MfpA from Chryseobacterium is a pentapeptide repeat protein, and the target here may be just one domain of it. The site is a run of strand and loop near the start of the chain, where hydrophobic side chains lie among acidic ones and backbone groups are available for hydrogen bonding.

Target sequence: MKRTIFEDCILSEVDFSDAILAESSFLNCDLNGSIFNNTNLEKADFRTSFNYSIDPTVNRIKKAKFSIEGSKGLLDKFDIEIY

Starting design, a 67-residue minibinder: SIKSRSEFESDEDYFLYILSNVPPEIVEEIEERAIEVMKKIGIKKSPENFYKLFVSFYQEKERKAQQ

A model of the two together, with the target as the first chain:
Amino acid sequence: MKRTIFEDCILSEVDFSDAILAESSFLNCDLNGSIFNNTNLEKADFRTSFNYSIDPTVNRIKKAKFSIEGSKGLLDKFDIEIY
Amino acid sequence: SIKSRSEFESDEDYFLYILSNVPPEIVEEIEERAIEVMKKIGIKKSPENFYKLFVSFYQEKERKAQQ
Repeated sequence: MKRTIFEDCILSEVDFSDAILAESSFLNCDLNGSIFNNTNLEKADFRTSFNYSIDPTVNRIKKAKFSIEGSKGLLDKFDIEIY
Repeated sequence: SIKSRSEFESDEDYFLYILSNVPPEIVEEIEERAIEVMKKIGIKKSPENFYKLFVSFYQEKERKAQQ
């Protein structure tokens, strides 16, 4: 029942596949290389996290929160350049 | 002083270094937190995930102790 809160964590290359992270918060976390596949991220808060790559088509992200700057991490699957 | 993660090739190597160089009560606290989180979120149970979370929580604790 309690939400999981990661605060000021370096969470590099963690495999979060299949995890239940609904309503969790990643406060000021570096998520470089971490894997989200078939992950429940509903209402999860990524607004202050960075370097994440989350494919919206294979994860549950309904009502998840992202900053404008960090939202480009939702587009990495498309291999595009954003300036 | 305790070496940083950047001096090690892997999280496993750094974990083993921490086991040998950090007071056991601190190590136990961080191990318990990592295991609790892994159970709570149903994360893939692998040694690699455990080492990653352990190292992450240790670095967090060290960073906060220096503030």

All structures and effects described here are model predictions, unverified by experiment.

The starting binder met the target with its second helix, its third helix and the loop between them. Its Val37, Ile41, Ile43 and Phe57 covered a patch that included the target's Phe6, Phe16 and Leu21, while its Lys40, Asn49 and Ser56 hydrogen-bonded to the target backbone. It served as the initial lead, and each design was built on the current lead and compared with it.

The first design combined I43F and L53N. The binder's Ile43, in the loop, had rested against the target's Asp15 and Phe16, while Leu53 in the third helix only grazed target Phe6 and Leu11. The pair was predicted to be strongly deleterious, and the binder could not be placed reliably. A ring may have crowded the loop, or asparagine may have been too polar for its surroundings.

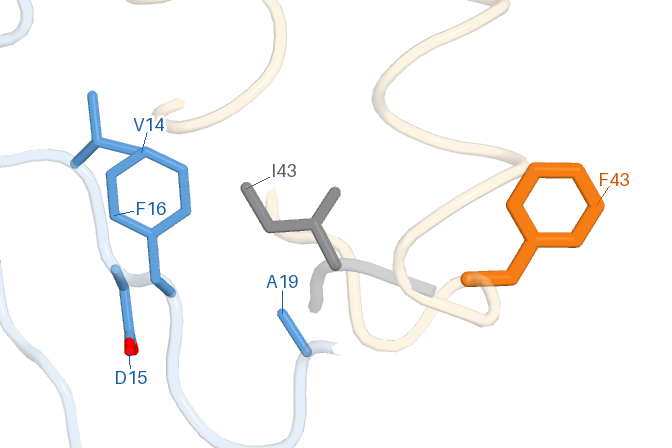
I43F laid onto the earlier design's pose near target Val14, Asp15 and Phe16, with the old side chain gray, the new one orange and target residues blue. Here and below, any dashes link polar atoms that lie close in one sampled model; the discussion ignores those that don't recur across predictions.

Next came K52R and E60V, both in the third helix. Lys52 had lain against the target's Glu13 and Val14, forming a salt bridge with the former, and Glu60 had brushed target Glu7, Asp8 and Cys9. The modelled interaction got stronger, making this the current lead. Arg52 stretched along target Ile10, Leu11, Ser12 and Val14 and hydrogen-bonded to the Ile10 backbone. Val60 settled on target Cys9, although binder Lys40 left target Thr4. Arginine's reach could have helped, as could removing a negative charge beside two acidic residues.

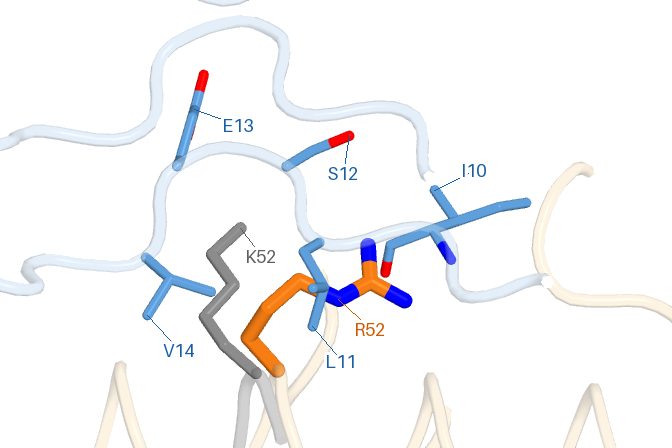
K52R beside the target stretch from Ile10 to Val14.

R52K then reversed one of those replacements, alongside S56R. Arg52 had spanned target Ile10, Leu11, Ser12 and Val14, and both it and binder Ser56 had hydrogen-bonded to the Ile10 backbone. This design was expected to reduce affinity sharply. No dependable bound arrangement emerged. The starting binder had accommodated Lys52, so crowding at position 56 is a plausible, though untested, explanation.

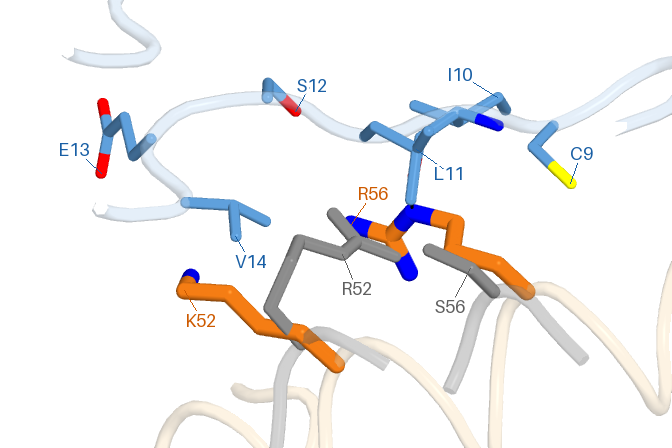
R52K and S56R with target residues Cys9 through Val14.

S56G and R63L changed two third-helix residues that hydrogen-bonded to the target backbone, Ser56 at Ile10 and Arg63 at Asp8. The modelled interaction became much weaker. Both new residues merely skimmed target Ile10, and binder Arg52 moved its backbone bond from target Ile10 to Glu13. Neither glycine nor leucine has a side chain that can hydrogen-bond, which probably left the helix poorly anchored.

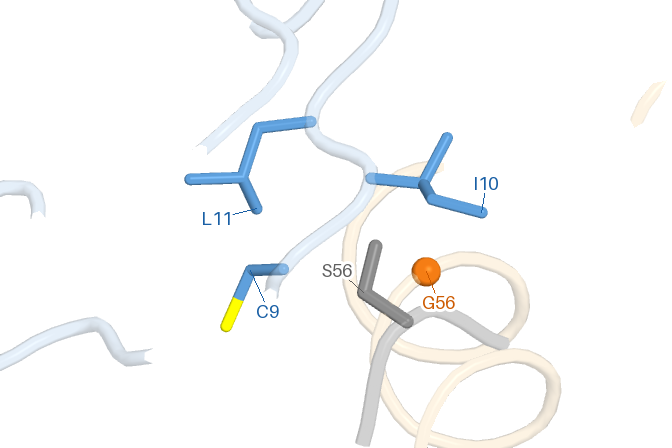
S56G next to target Cys9, Ile10 and Leu11.

Another design brought together K39Y, K44N and N49D. In the current lead, Lys39 had no lasting target contact, Lys44 lightly touched target Asp15, and Asn49 lay against that aspartate and bonded to its backbone. The combination was predicted to be highly deleterious, leaving the binder's position uncertain. Adding an acid and removing a lysine near Asp15 might have caused repulsion.

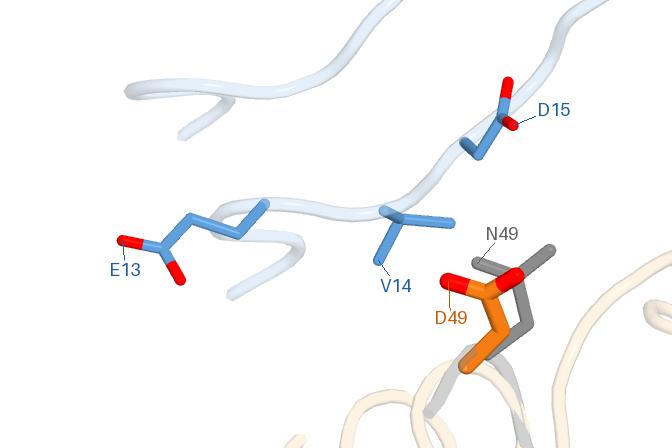
N49D near target Glu13, Val14 and Asp15.

I41A was paired with V60I. Ile41, at the end of the binder's second helix, had nestled among target Thr4, Phe16 and Leu21, and Val60 had sat on target Cys9. A large loss of affinity was predicted. Ala41 kept a backbone-to-backbone hydrogen bond with target Ile20 but packed only against Leu21. Ile60 reached target Asp8 as well as Cys9, while binder Phe57 lost target Phe6. Alanine likely left the hydrophobic patch underfilled, though the larger residue at 60 may also have contributed.

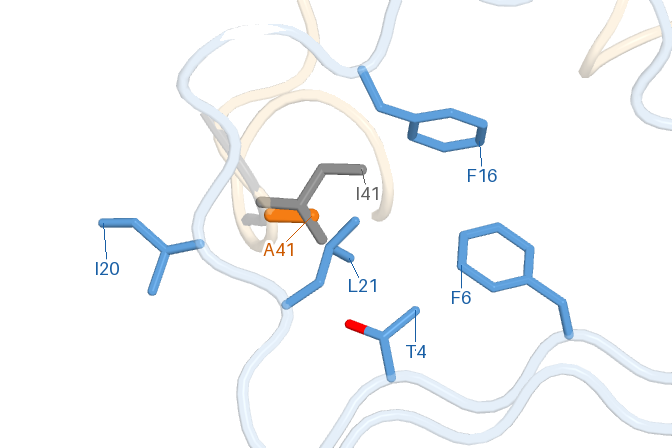
I41A among target Thr4, Phe6, Phe16, Ile20 and Leu21.

I41F changed the same isoleucine, the partner of target Thr4, Phe16 and Leu21, while Q59W replaced a glutamine that just reached target Ile10. The modelled interaction got weaker. Like alanine, Phe41 retained only target Leu21 and the Ile20 backbone bond. Trp59 found no stable partner, and binder Lys40 and Arg63 lost their backbone bonds. The patch may need isoleucine's shape more than sheer bulk.

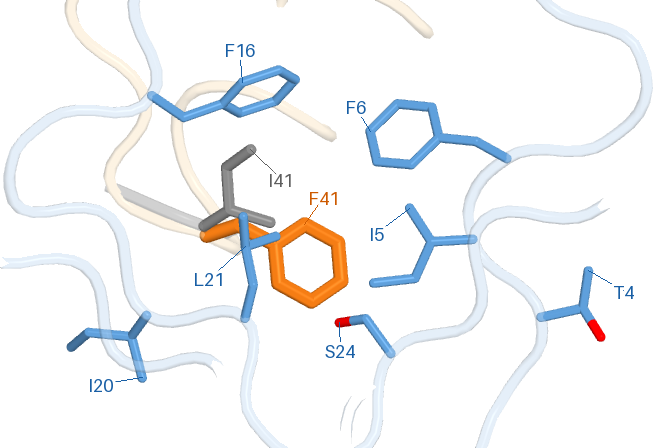
I41F with target residues including Thr4, Phe16, Ile20 and Leu21.

K40Y and S56L followed. Binder Lys40 had leaned on target Lys2 and bonded to the backbone of target Arg3, while Ser56 held the target's Ile10 backbone. These replacements were expected to reduce affinity greatly, and they yielded no trustworthy complex. Leucine cannot supply serine's hydrogen bond, and a rigid tyrosine may not reach where a flexible lysine does.

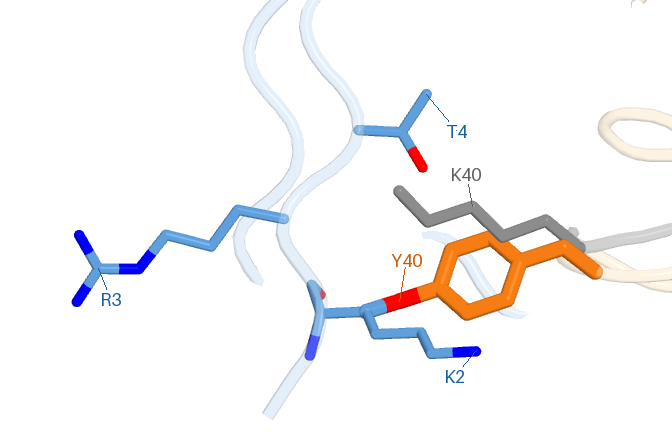
K40Y beside target Lys2, Arg3 and Thr4.

N49R, R52I and S56W ran along one face of the third helix. Asn49 had bonded to the target backbone at Asp15, and Arg52 and Ser56 at Ile10. Together they were predicted to be severely deleterious. The binding geometry was unresolved, but disturbing a whole row of hydrogen bonds could have removed what aligned this helix.

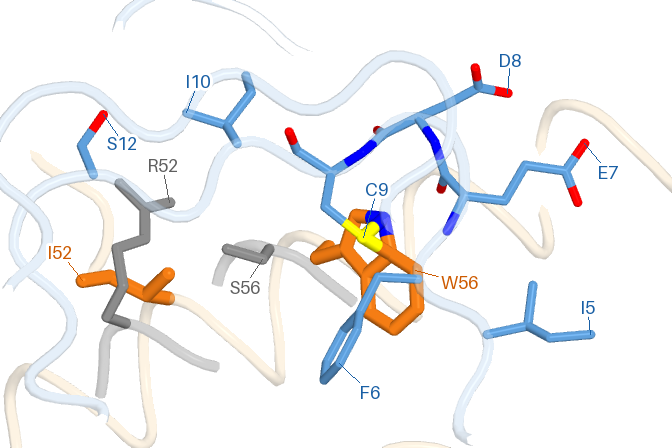
S56W and R52I near target Ile5 through Ile10 and Ser12.

V37I altered a second-helix residue resting on target Phe6, and G42L a loop glycine in faint contact with target Asp18 and Ala19. Predicted affinity fell steeply. With no credible placement of the binder, contacts offer no explanation, though either larger hydrophobic side chain might have fitted poorly.

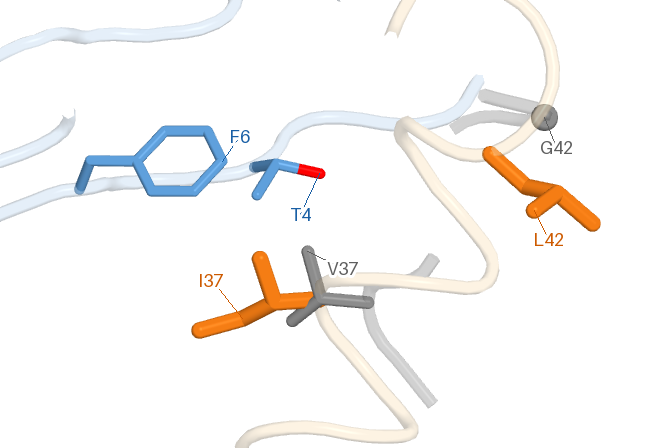
G42L and V37I overlaid on the earlier design's pose, with target Thr4 and Phe6.

K40R, I41D and S56F were then made together. Lys40 had engaged target Lys2 and Arg3, Ile41 the patch around target Phe16, and Ser56 the target's Ile10 backbone. The modelled interaction was far weaker, with no well-defined complex. Burying an aspartate among hydrophobic groups is usually costly, and phenylalanine at 56 would trade a hydroxyl for considerable bulk.

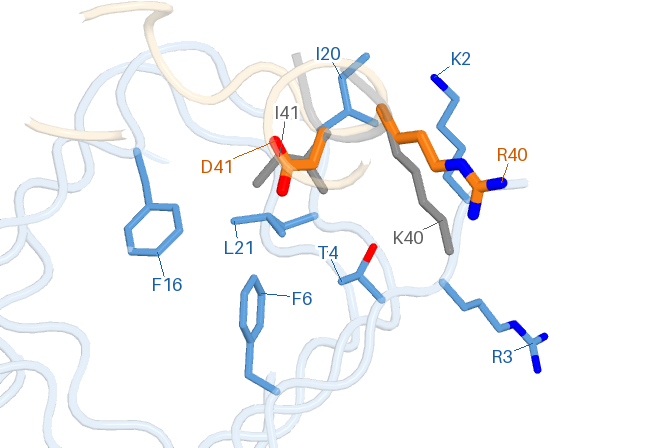
I41D and K40R laid onto the earlier design's pose near target Lys2, Arg3, Thr4, Phe16 and Leu21.

In the third helix, F57L replaced the ring covering target Phe6 and Cys9, and R63Y the arginine bonded to the target's Asp8 backbone. This pair was expected to lower affinity substantially. Where the binder would sit was unclear; the loss of aromatic packing, of the backbone bond, or of both may have been responsible.

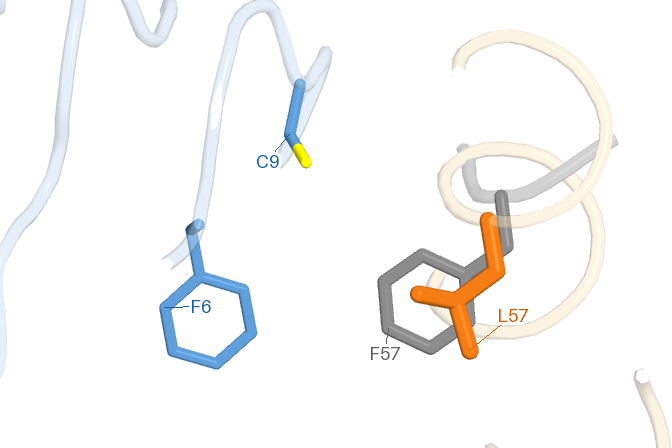
F57L with target Phe6 and Cys9.

The next design carried K40L, N49S and Q59K. Lys40 and Asn49 had bonded to the target backbone at Arg3 and Asp15, respectively, while Gln59 had only brushed target Ile10. The set was predicted to be very deleterious and gave no reliable docking. Leucine lacks lysine's hydrogen-bond donor, and serine may have been too short to stand in for asparagine.

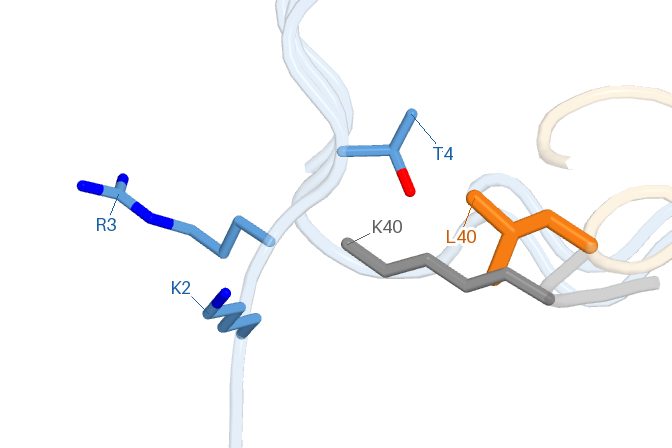
K40L alongside target Lys2, Arg3 and Thr4.

G42K and K64R changed the loop glycine that grazed target Asp18 and Ala19 and a third-helix lysine with no persistent target contact. The design was predicted to be beneficial and became the current lead, retaining K52R and E60V. Lys42 lay against target Ile20, and Arg64 formed salt bridges with target Glu7 and Asp8, although binder Arg52 lost its packing on target Ile10 and Leu11. Either new residue could explain the gain, with arginine a natural match for the acidic pair. Glycine was evidently not essential at 42.

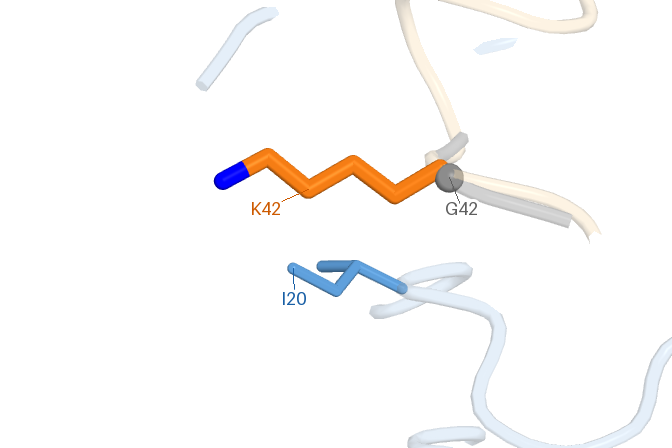
G42K next to target Ile20.

On that background, V37D and I41V replaced the binder residues covering target Phe6 and target Thr4, Phe16 and Leu21, respectively. The modelled interaction weakened. Asp37 scarcely met Phe6, and Val41 kept Thr4, Leu21 and the backbone bond to target Ile20 but no longer reached Phe16. Binder Ile43 also slipped off target Asp15. A charge at one position and a shorter side chain at the other probably thinned the hydrophobic cover.

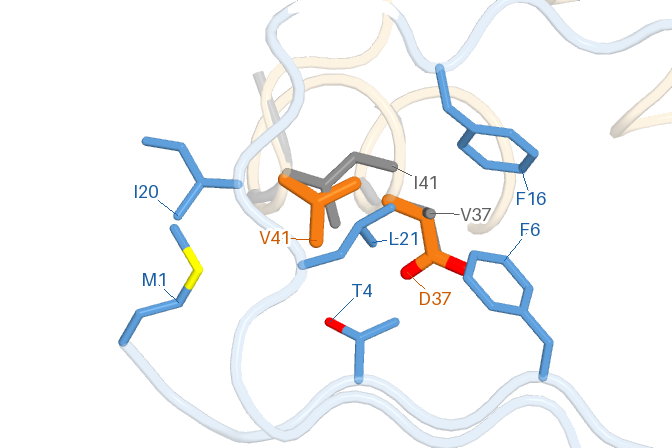
I41V and V37D with target residues including Thr4, Phe6, Phe16 and Leu21.

P47K and K61R involved two third-helix residues, neither in regular contact with the target. They were expected to reduce affinity by a wide margin, and no convincing complex was found. The contacts do not explain this. Proline often helps start a helix, so Pro47 might have shaped the binder's exit from the loop.

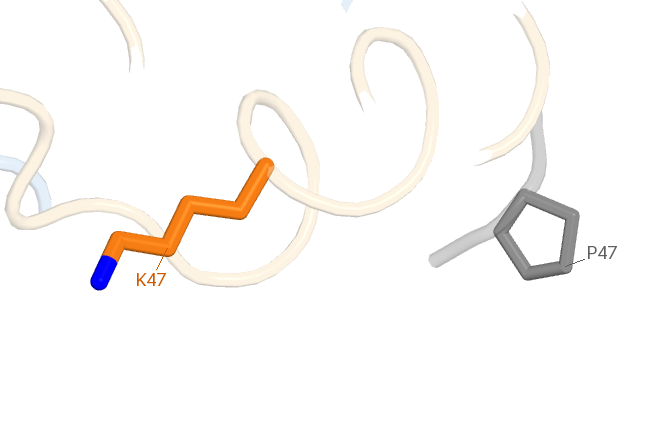
P47K laid onto the earlier design's pose, with no target residue close enough to draw.

L16E, I43L and E48A were spread across the binder's first helix, loop and third helix. Ile43 had rested on target Asp15 and Phe16, whereas binder Leu16 and Glu48 had no consistent target partner. The trio was expected to enhance affinity, and the design took over as the current lead. Leu43 packed against target Val14 and Phe16, binder Arg52 regained target Leu11, and Glu16 and Ala48 stayed out of the interface. Leucine may have suited the hydrophobic surface better, but indirect effects of the other replacements cannot be excluded.

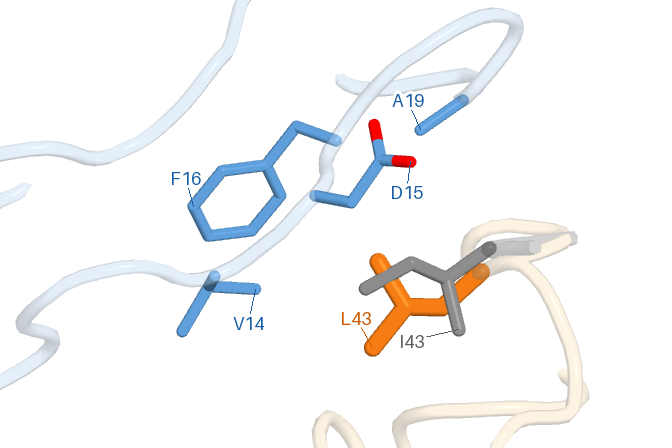
I43L among target Val14, Asp15, Phe16 and Ala19.

That design was the best overall, with a modelled interaction far stronger than at the start and a confidently predicted interface. It carried L16E, G42K, I43L, E48A, K52R, E60V and K64R.

Final sequence: SIKSRSEFESDEDYFEYILSNVPPEIVEEIEERAIEVMKKIKLKKSPANFYRLFVSFYQVKERRAQQ

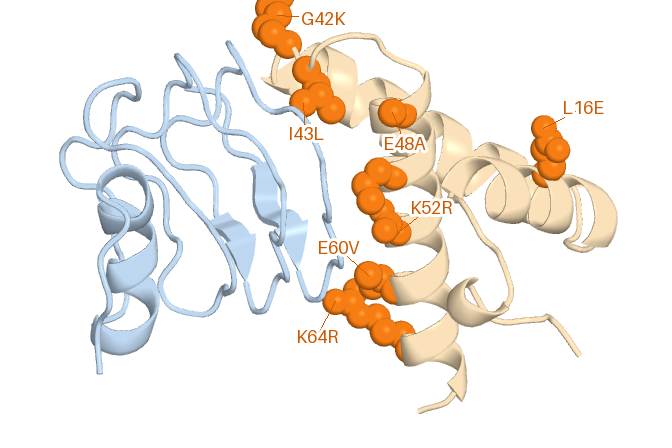
The whole final complex, with the target pale blue, the binder pale orange and side chains that differ from the start as orange spheres.

Because replacements always came in groups, the preferences of individual positions remain inferences. The predictions favor a closely fitted hydrophobic center: binder Val37 and Phe57 on target Phe6, Ile41 among target Thr4, Phe16 and Leu21, Leu43 on target Val14 and Phe16, and Val60 on target Cys9. Designs with a smaller, aromatic or acidic residue at 41 all fared worse.

Around that center, they favor polar side chains that hydrogen-bond to the target backbone: binder Lys40 to Arg3, Asn49 to Asp15, Arg52 and Ser56 to Ile10, and Arg63 to Asp8. Position 56 appears to need a small hydrogen-bonding residue, since every design that replaced its serine did far worse. At the edges, they favor long basic side chains, with binder Lys42 on target Ile20, Lys44 by target Asp15 and Arg64 by target Glu7 and Asp8. They argue against bulk at 56, acids facing the target's hydrophobic or acidic patches, and trading backbone hydrogen bonds for hydrophobic side chains.